The binder covered a surface where two parts of its target, a phage head-tail adapter protein from Eubacteriales, came together. On one side lay a helix bearing isoleucines and a row of lysines. On the other lay strands and loops that offered hydrophobic side chains and exposed backbone. All the structures and binding effects we will look at were predicted by computation, and none was measured in an experiment.

The target sequence was: MIANKIKPKIVKAINKLPTKAIIKRNSVNEFGEPEGEVVICEVTGLFHEGNNQVTSISMDKGEVKRNKQQFLMVVYDDETMKIKENDIAYIDNDKFEIKDLGNQNRMNVYLDLNLKLVK

The starting design, a 64-residue minibinder that met the target with two helices, was: MTKEEELASLRHILKGLKILHRVRKEALDAPGPSEQDRRDYKEILPMLARAIREVQAEIRRVEQ

Computed backbone of the complex, before any changes:
Amino acid sequence: MIANKIKPKIVKAINKLPTKAIIKRNSVNEFGEPEGEVVICEVTGLFHEGNNQVTSISMDKGEVKRNKQQFLMVVYDDETMKIKENDIAYIDNDKFEIKDLGNQNRMNVYLDLNLKLVK
Amino acid sequence: MTKEEELASLRHILKGLKILHRVRKEALDAPGPSEQDRRDYKEILPMLARAIREVQAEIRRVEQ
Repeated sequence: MIANKIKPKIVKAINKLPTKAIIKRNSVNEFGEPEGEVVICEVTGLFHEGNNQVTSISMDKGEVKRNKQQFLMVVYDDETMKIKENDIAYIDNDKFEIKDLGNQNRMNVYLDLNLKLVK
Repeated sequence: MTKEEELASLRHILKGLKILHRVRKEALDAPGPSEQDRRDYKEILPMLARAIREVQAEIRRVEQ
């Protein structure tokens, strides 16, 4: 109901300067050996860095350490529904592992893909 | 759909709108965007702010 009214606004906001990404998945042959990557989909989305404050009681030097997490917000549609955890997102010259889909309760409006840079 | 499921959906939508608004507002305030980009952000930010208020109002309605 309200989701149908709001989803086009999310699409419009993402499409103003969208980040392009290619989503791939590792495949294995019948022997369990790596066979390469297959393209799952090509998407556009909003790359953003969340304020993920990890407050740790680190005894090393008494420092509080903070890690920013990286995300790609994409519209949920017939292409992005194919994305699974552990798929690989290629953004520009960077390679990311998708750690979480960010589609809580399967609301089917958008995904907020949690990315981990592969070094 | 239960009340809890509807609230969860609305909160998910609200979270997404707030992320979009924050990122675009930060981009407007940063060096780097072109003049066209700044115009685009100024156009989209009021739309997002209105959508946020609409979703917040719906959450309050459902919670009653």

Each mutant was made from, and compared with, the best design so far, which I will call the parent sequence. Mutations were always in the binder.

We begin with K15→F, on the first helix, where the lysine only grazed target Y110. The mutation was predicted to be tolerated, with no real gain, and was not kept. The phenylalanine merely brushed target Y110 and D112, so the position was probably too peripheral to matter much.

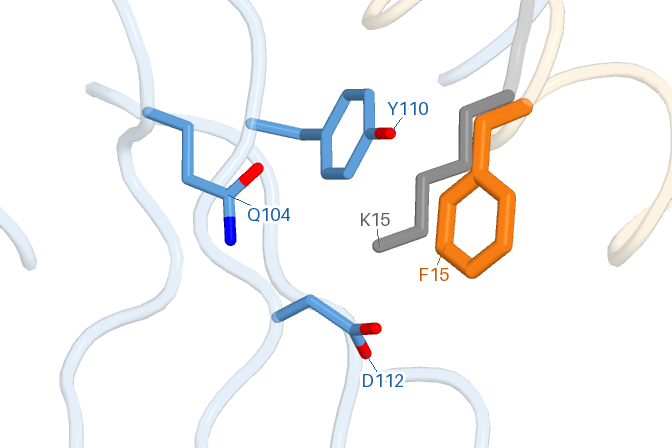
K15→F is shown near target Q104, Y110 and D112, with the old side chain gray, the new one orange and the target's residues blue. Here and below, any dashes link polar atoms that lie close in one sampled model; the text follows the consensus of the predictions, so the two can differ.

I19→M replaced an isoleucine that rested against H48 and M73 in the target's strands. This mutant was a poorer predicted binder and was dropped. Methionine touched the same residues, so the contacts did not explain the loss, although a longer, more flexible chain may have fitted less comfortably.

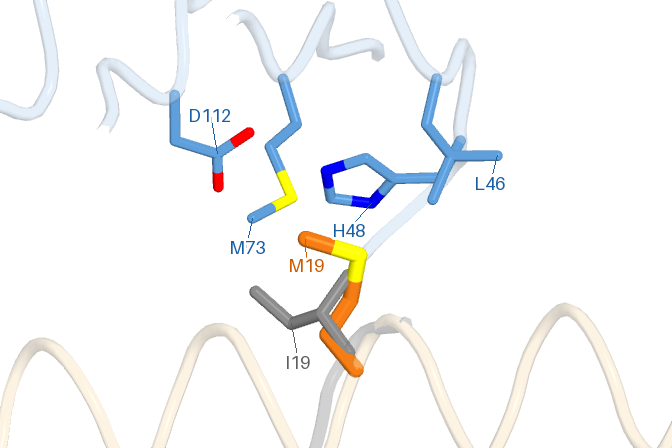
I19→M is shown beside target L46, H48, M73 and D112.

Next came G16→M with I44→K. The glycine had made a backbone hydrogen bond to target Y110, and the isoleucine had leaned on target K12 and A13. Together they were expected to reduce affinity sharply, and the binder could no longer be placed reliably. Methionine may have crowded a close backbone approach, or lysine may have been repelled by the target's own lysines.

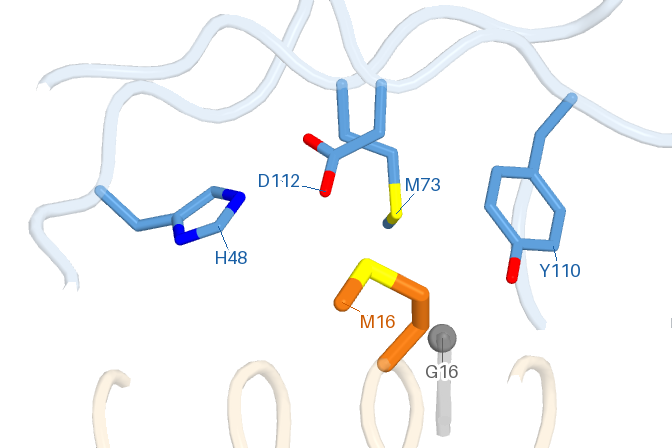
G16→M appears with target H48, M73, Y110 and D112.

S9→G and I19→T changed a serine lying against target M107 and the isoleucine on target H48 and M73. The pair was predicted to boost binding, and this mutant became the parent sequence. Threonine kept both partners, while glycine only skimmed target N105 and M107, and binder H12 lost contact with that methionine. A small polar residue may have suited the target histidine, but neither mutation was tested alone.

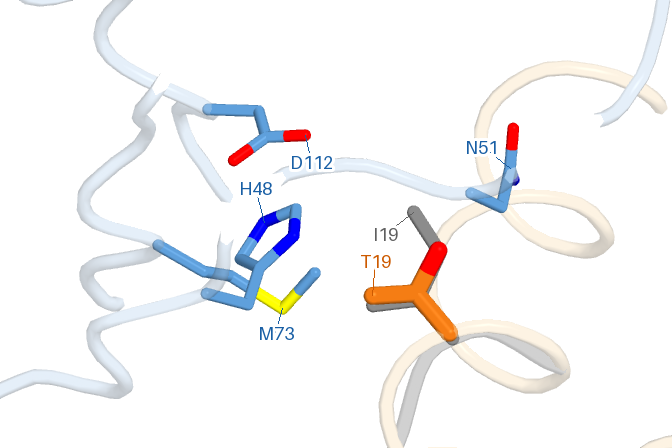
I19→T is drawn among target H48, N51, M73 and D112.

Another mutant combined L17→M, E43→W and A51→D. The leucine had touched target I6 and I10, the glutamate had formed salt bridges with target K12 and K16, and the alanine had grazed target I6 and K9. It ranked far lower. Methionine kept only target I6, and tryptophan lay on target K12 without the salt bridges. Aspartate paired with target K9, which lost its contacts with binder M47 and E54. Lost packing and lost charge pairs could both have contributed.

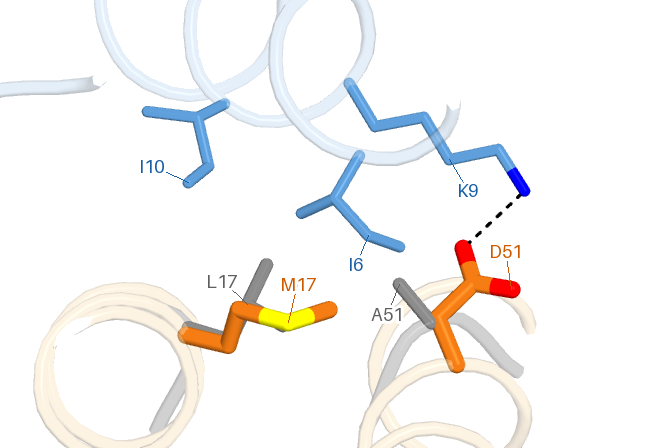
L17→M and A51→D are shown with target I6, K9 and I10.

H21→Y altered a first-helix histidine that had no lasting contact with the target. Predicted binding was essentially unchanged, and the parent sequence stayed. Tyrosine found no partner either, which was probably why.

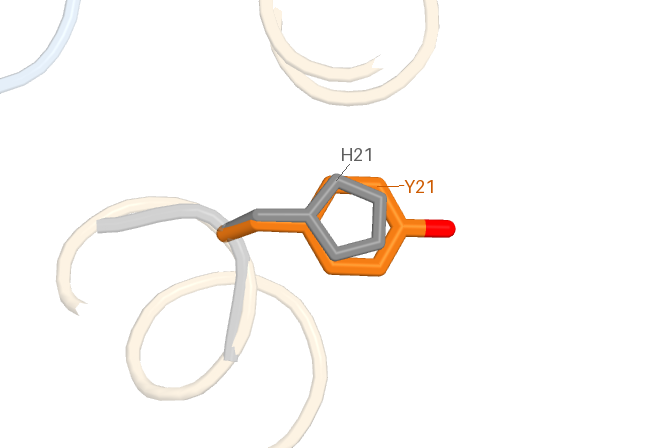
H21→Y is shown with no target residue close enough to draw.

Now consider H12→R, D40→W and E58→M. The histidine had touched target N105 and Y110 and hydrogen-bonded with the latter's backbone. The aspartate had paired with target K16, and the glutamate had rested on target I2. The combination was predicted to be severely damaging, and no dependable bound arrangement emerged. Removing acids and adding an arginine plausibly suited this lysine-rich surface poorly, though the individual effects could not be separated.

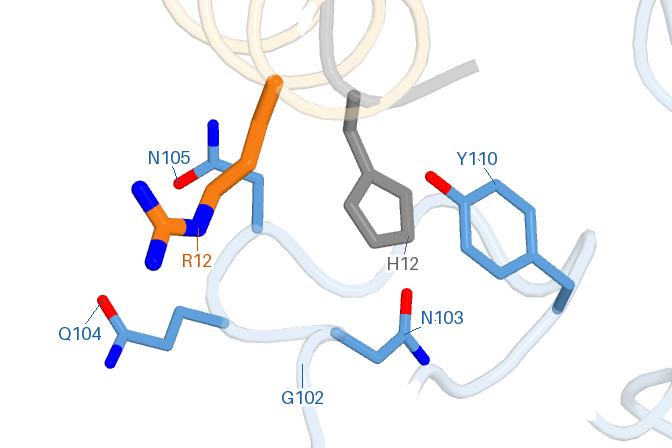
H12→R appears beside target G102, N103, Q104, N105 and Y110.

L10→F, V55→W and E58→I all faced the start of the target's helix, where the leucine had brushed I2, the valine had sat on I6 and the glutamate had lain against I2. The result was a much poorer predicted binder. Yet phenylalanine reached target M107, tryptophan covered target I2, A3 and I6, and isoleucine kept target I2. Binder E54 lost its salt bridge to target K5, so the extra bulk may have shifted the fit.

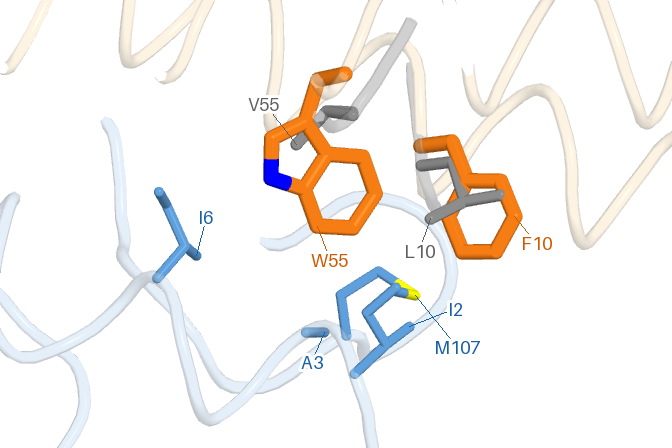
V55→W and L10→F are drawn with target I2, A3, I6 and M107.

K15→F returned alongside L20→Q and V55→I. The lysine had skimmed target Y110 and the valine had touched target I6, while the leucine had nestled among target I10, A13, L46 and M73. This set was predicted to diminish binding greatly, leaving no trustworthy model of the complex. Since K15→F had been tolerated earlier, a polar glutamine in a hydrophobic site was the likeliest cause, although V55→I could have contributed.

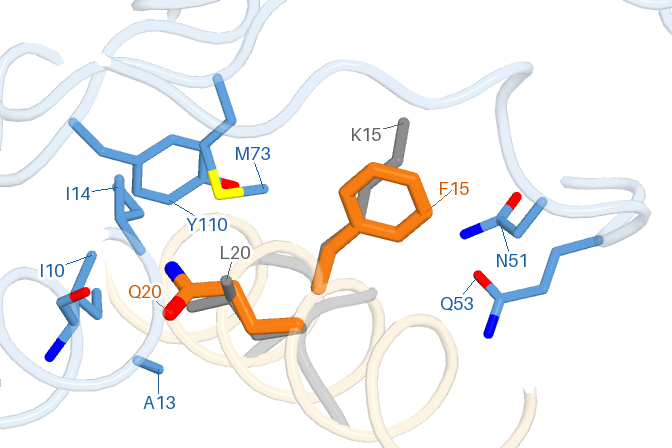
L20→Q and K15→F are laid onto the earlier design's pose, near target I10, A13, M73 and Y110.

T19→Y and A51→Y replaced the threonine against target H48 and M73 and the alanine that lightly touched target I6 and K9. The mutant ranked far lower, and its position on the target became uncertain. One or both sites probably lacked room for a ring. At position 19, that would agree with methionine's poor showing.

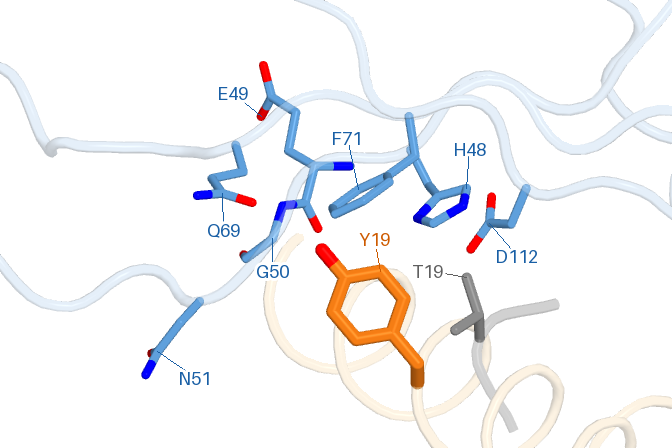
T19→Y is shown with target residues including H48, E49, F71 and D112.

I13→F, on its own, changed an isoleucine seated among target A3, I6, M107 and V109. It was expected to reduce affinity substantially. Phenylalanine kept all those neighbors, but binder H12 lost a hydrogen bond to the backbone of target Y110, and binder E54 lost its salt bridge to target K9. The larger side chain seemed to pry at the surrounding interface.

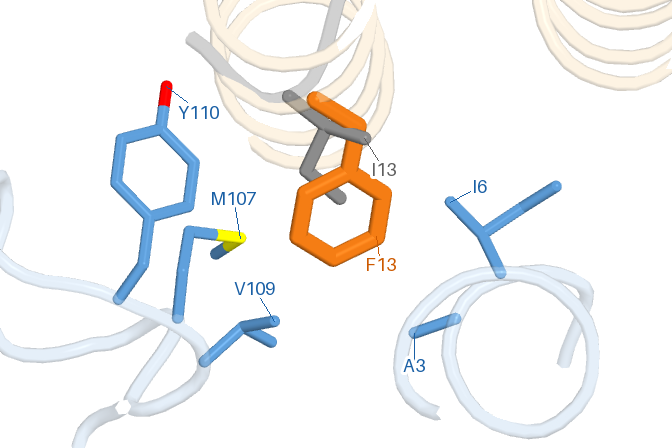
I13→F appears among target A3, I6, M107, V109 and Y110.

Then A51→D was tried singly, at the alanine just within reach of target I6 and K9. This was predicted to be damaging. Aspartate touched both residues and formed a salt bridge with target K9, but binder E54 lost its own bridge to that lysine. The mutation apparently traded one charge pair for another while putting a charge beside a hydrophobic residue.

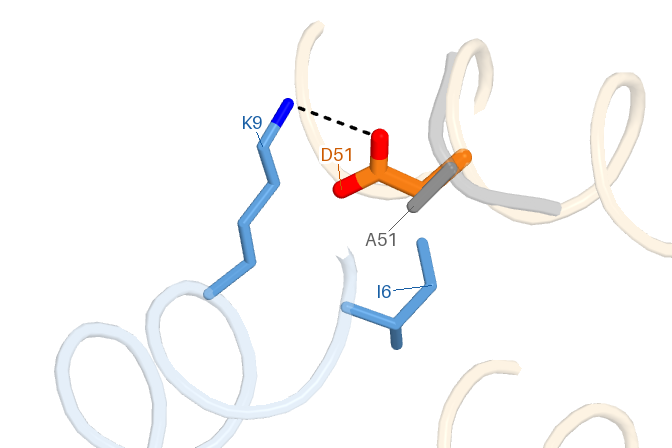
A51→D is drawn beside target I6 and K9.

E43→D and E54→G changed second-helix glutamates, the former paired with target K12 and K16 and the latter with target K5 and K9. A far poorer predicted binder resulted. The shorter aspartate held no stable contact, and glycine only grazed target I2. The missing salt bridges offered one explanation, and glycine's tendency to loosen a helix offered another.

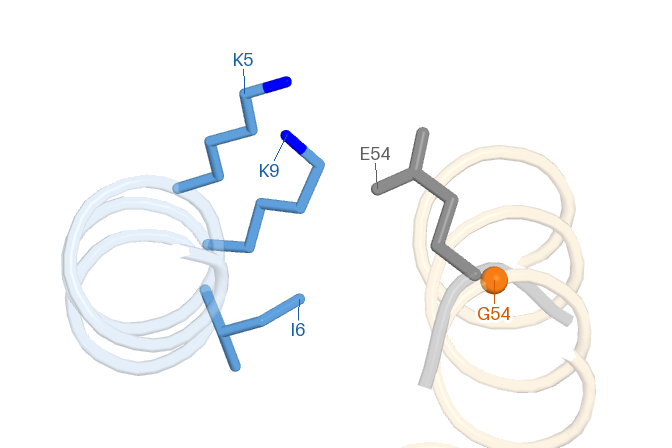
E54→G is shown with target K5, I6 and K9.

R24→W replaced an arginine that had hydrogen-bonded to the backbone of target A13 and I14 and leaned on target L17. The mutation was expected to enhance affinity greatly, and it entered the parent sequence. Tryptophan kept the hydrogen bond to target A13 and spread over target A13, K16 and L17. Elsewhere, binder R22 gained a hydrogen bond to the backbone of target E49. The broad ring probably buried this patch better than arginine had.

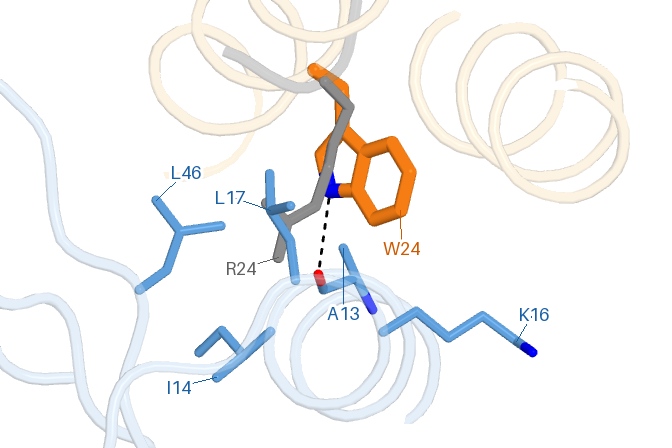
R24→W appears with target A13, I14, K16, L17 and L46.

L20→E changed only the leucine that joined I10 and A13 on the target's helix to L46 and M73 on its strands. It was predicted to diminish binding drastically, and no reliable complex was obtained. Burying a charge among hydrophobic groups is costly, and the earlier glutamine mutant also fitted the idea that this site needed a nonpolar residue.

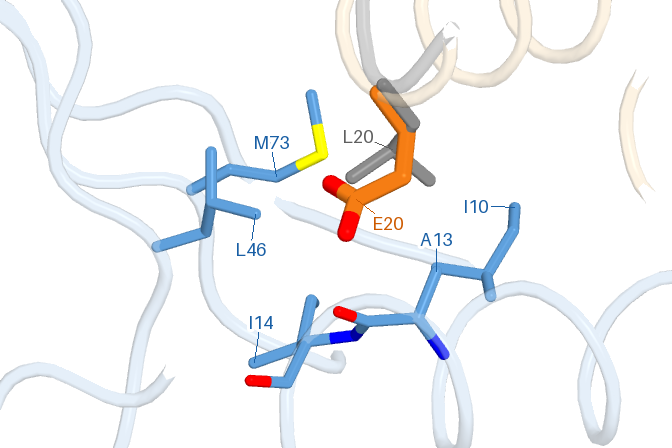
L20→E is laid onto the earlier design's pose, among target I10, A13, I14, L46 and M73.

H12→Y, H21→Y and A27→K came together. Binder H12 had touched target N103, R106 and Y110, hydrogen-bonding with that tyrosine. Binder H21 had no steady partner, and the alanine had brushed target L17. The mutant ranked about level and was not kept. Binder Y12 touched target G102, N103 and Y110 and preserved the backbone hydrogen bonds, binder Y21 remained unengaged, and the lysine lay on target L17. Either the effects were small or they cancelled.

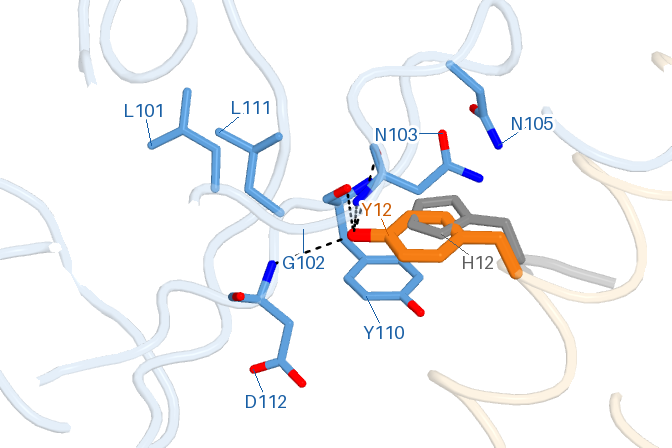
H12→Y is drawn with target residues including G102, N103, N105 and Y110.

H12→Y was also combined with W24→F and R50→A. The histidine had the contacts just described, the tryptophan had covered target A13, K16 and L17, and the arginine had no persistent target contact. This combination was predicted to be advantageous and became the parent sequence. Tyrosine again held target N103 and Y110, and alanine stayed out of the interface. Phenylalanine gave up the hydrogen bond to target A13 but extended the packing to target L46. That suggested the ring mattered more than the bond, though no single mutation could be credited.

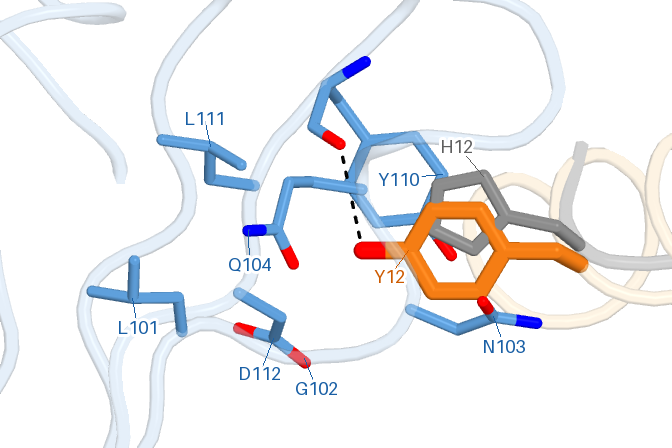
H12→Y is shown near target residues including N103, Q104, Y110 and L111.

E6→M was paired with H21→Y. The glutamate had scarcely reached target M107, and the histidine still lacked a regular partner. The pair was predicted to be neutral, so the parent sequence stood. Methionine settled against target M107 and tyrosine again made no lasting contact. The added packing may have been too exposed to count for much.

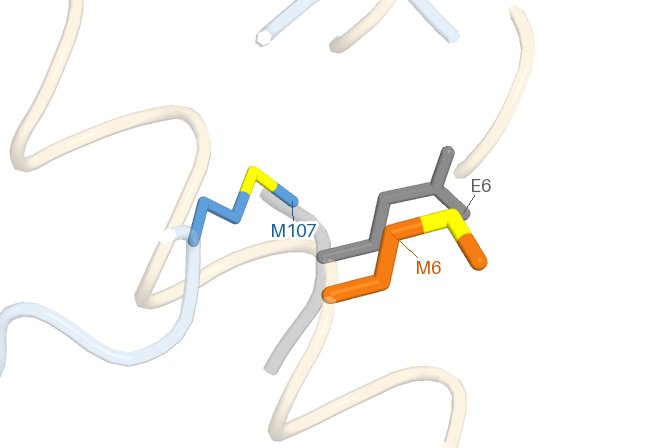
E6→M appears beside target M107.

The best design overall therefore carried S9→G, H12→Y, I19→T, R24→F (by way of tryptophan) and R50→A. It was a far better predicted binder than the starting design, and its interface was modelled with confidence.

Its sequence was: MTKEEELAGLRYILKGLKTLHRVFKEALDAPGPSEQDRRDYKEILPMLAAAIREVQAEIRRVEQ

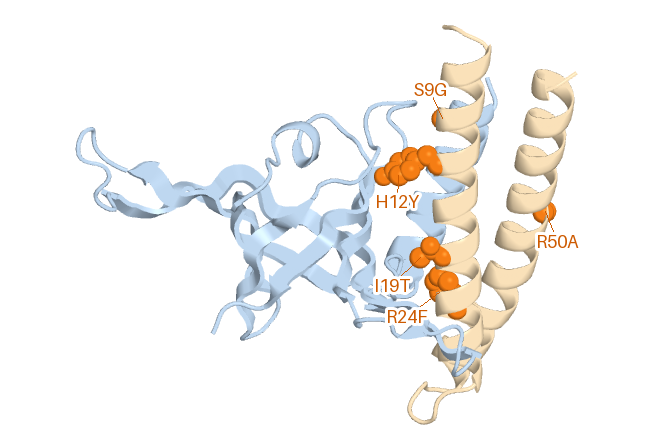
The whole final complex is shown with the target pale blue, the binder pale orange and the side chains that differ from the start as orange spheres.

So what did this target want from a binder? The predictions favored a closely fitted hydrophobic stripe on the first helix, made of binder I13, L17, L20 and V23. It ended in an aromatic residue at position 24, over target A13, K16 and L17, which was the clearest single gain. They also favored histidine or tyrosine at binder position 12, which joined binder G16 in backbone hydrogen bonding to target Y110, and a compact residue such as threonine at position 19.

On the second helix, the better-ranked designs kept binder I44, M47 and V55 against the target's helix and retained the acids at positions 40, 43 and 54. Those acids were only ever changed in combination, and only binder D40 still held a salt bridge, to target K16, in the final model.

The predictions argued against a charged or polar residue at binder position 20, extra bulk at 13 or 19, and aspartate at 51. More tentatively, they argued against large side chains at 16 and 55. Above all, they favored side chains sized to their sites, since added contact alone often brought no predicted gain.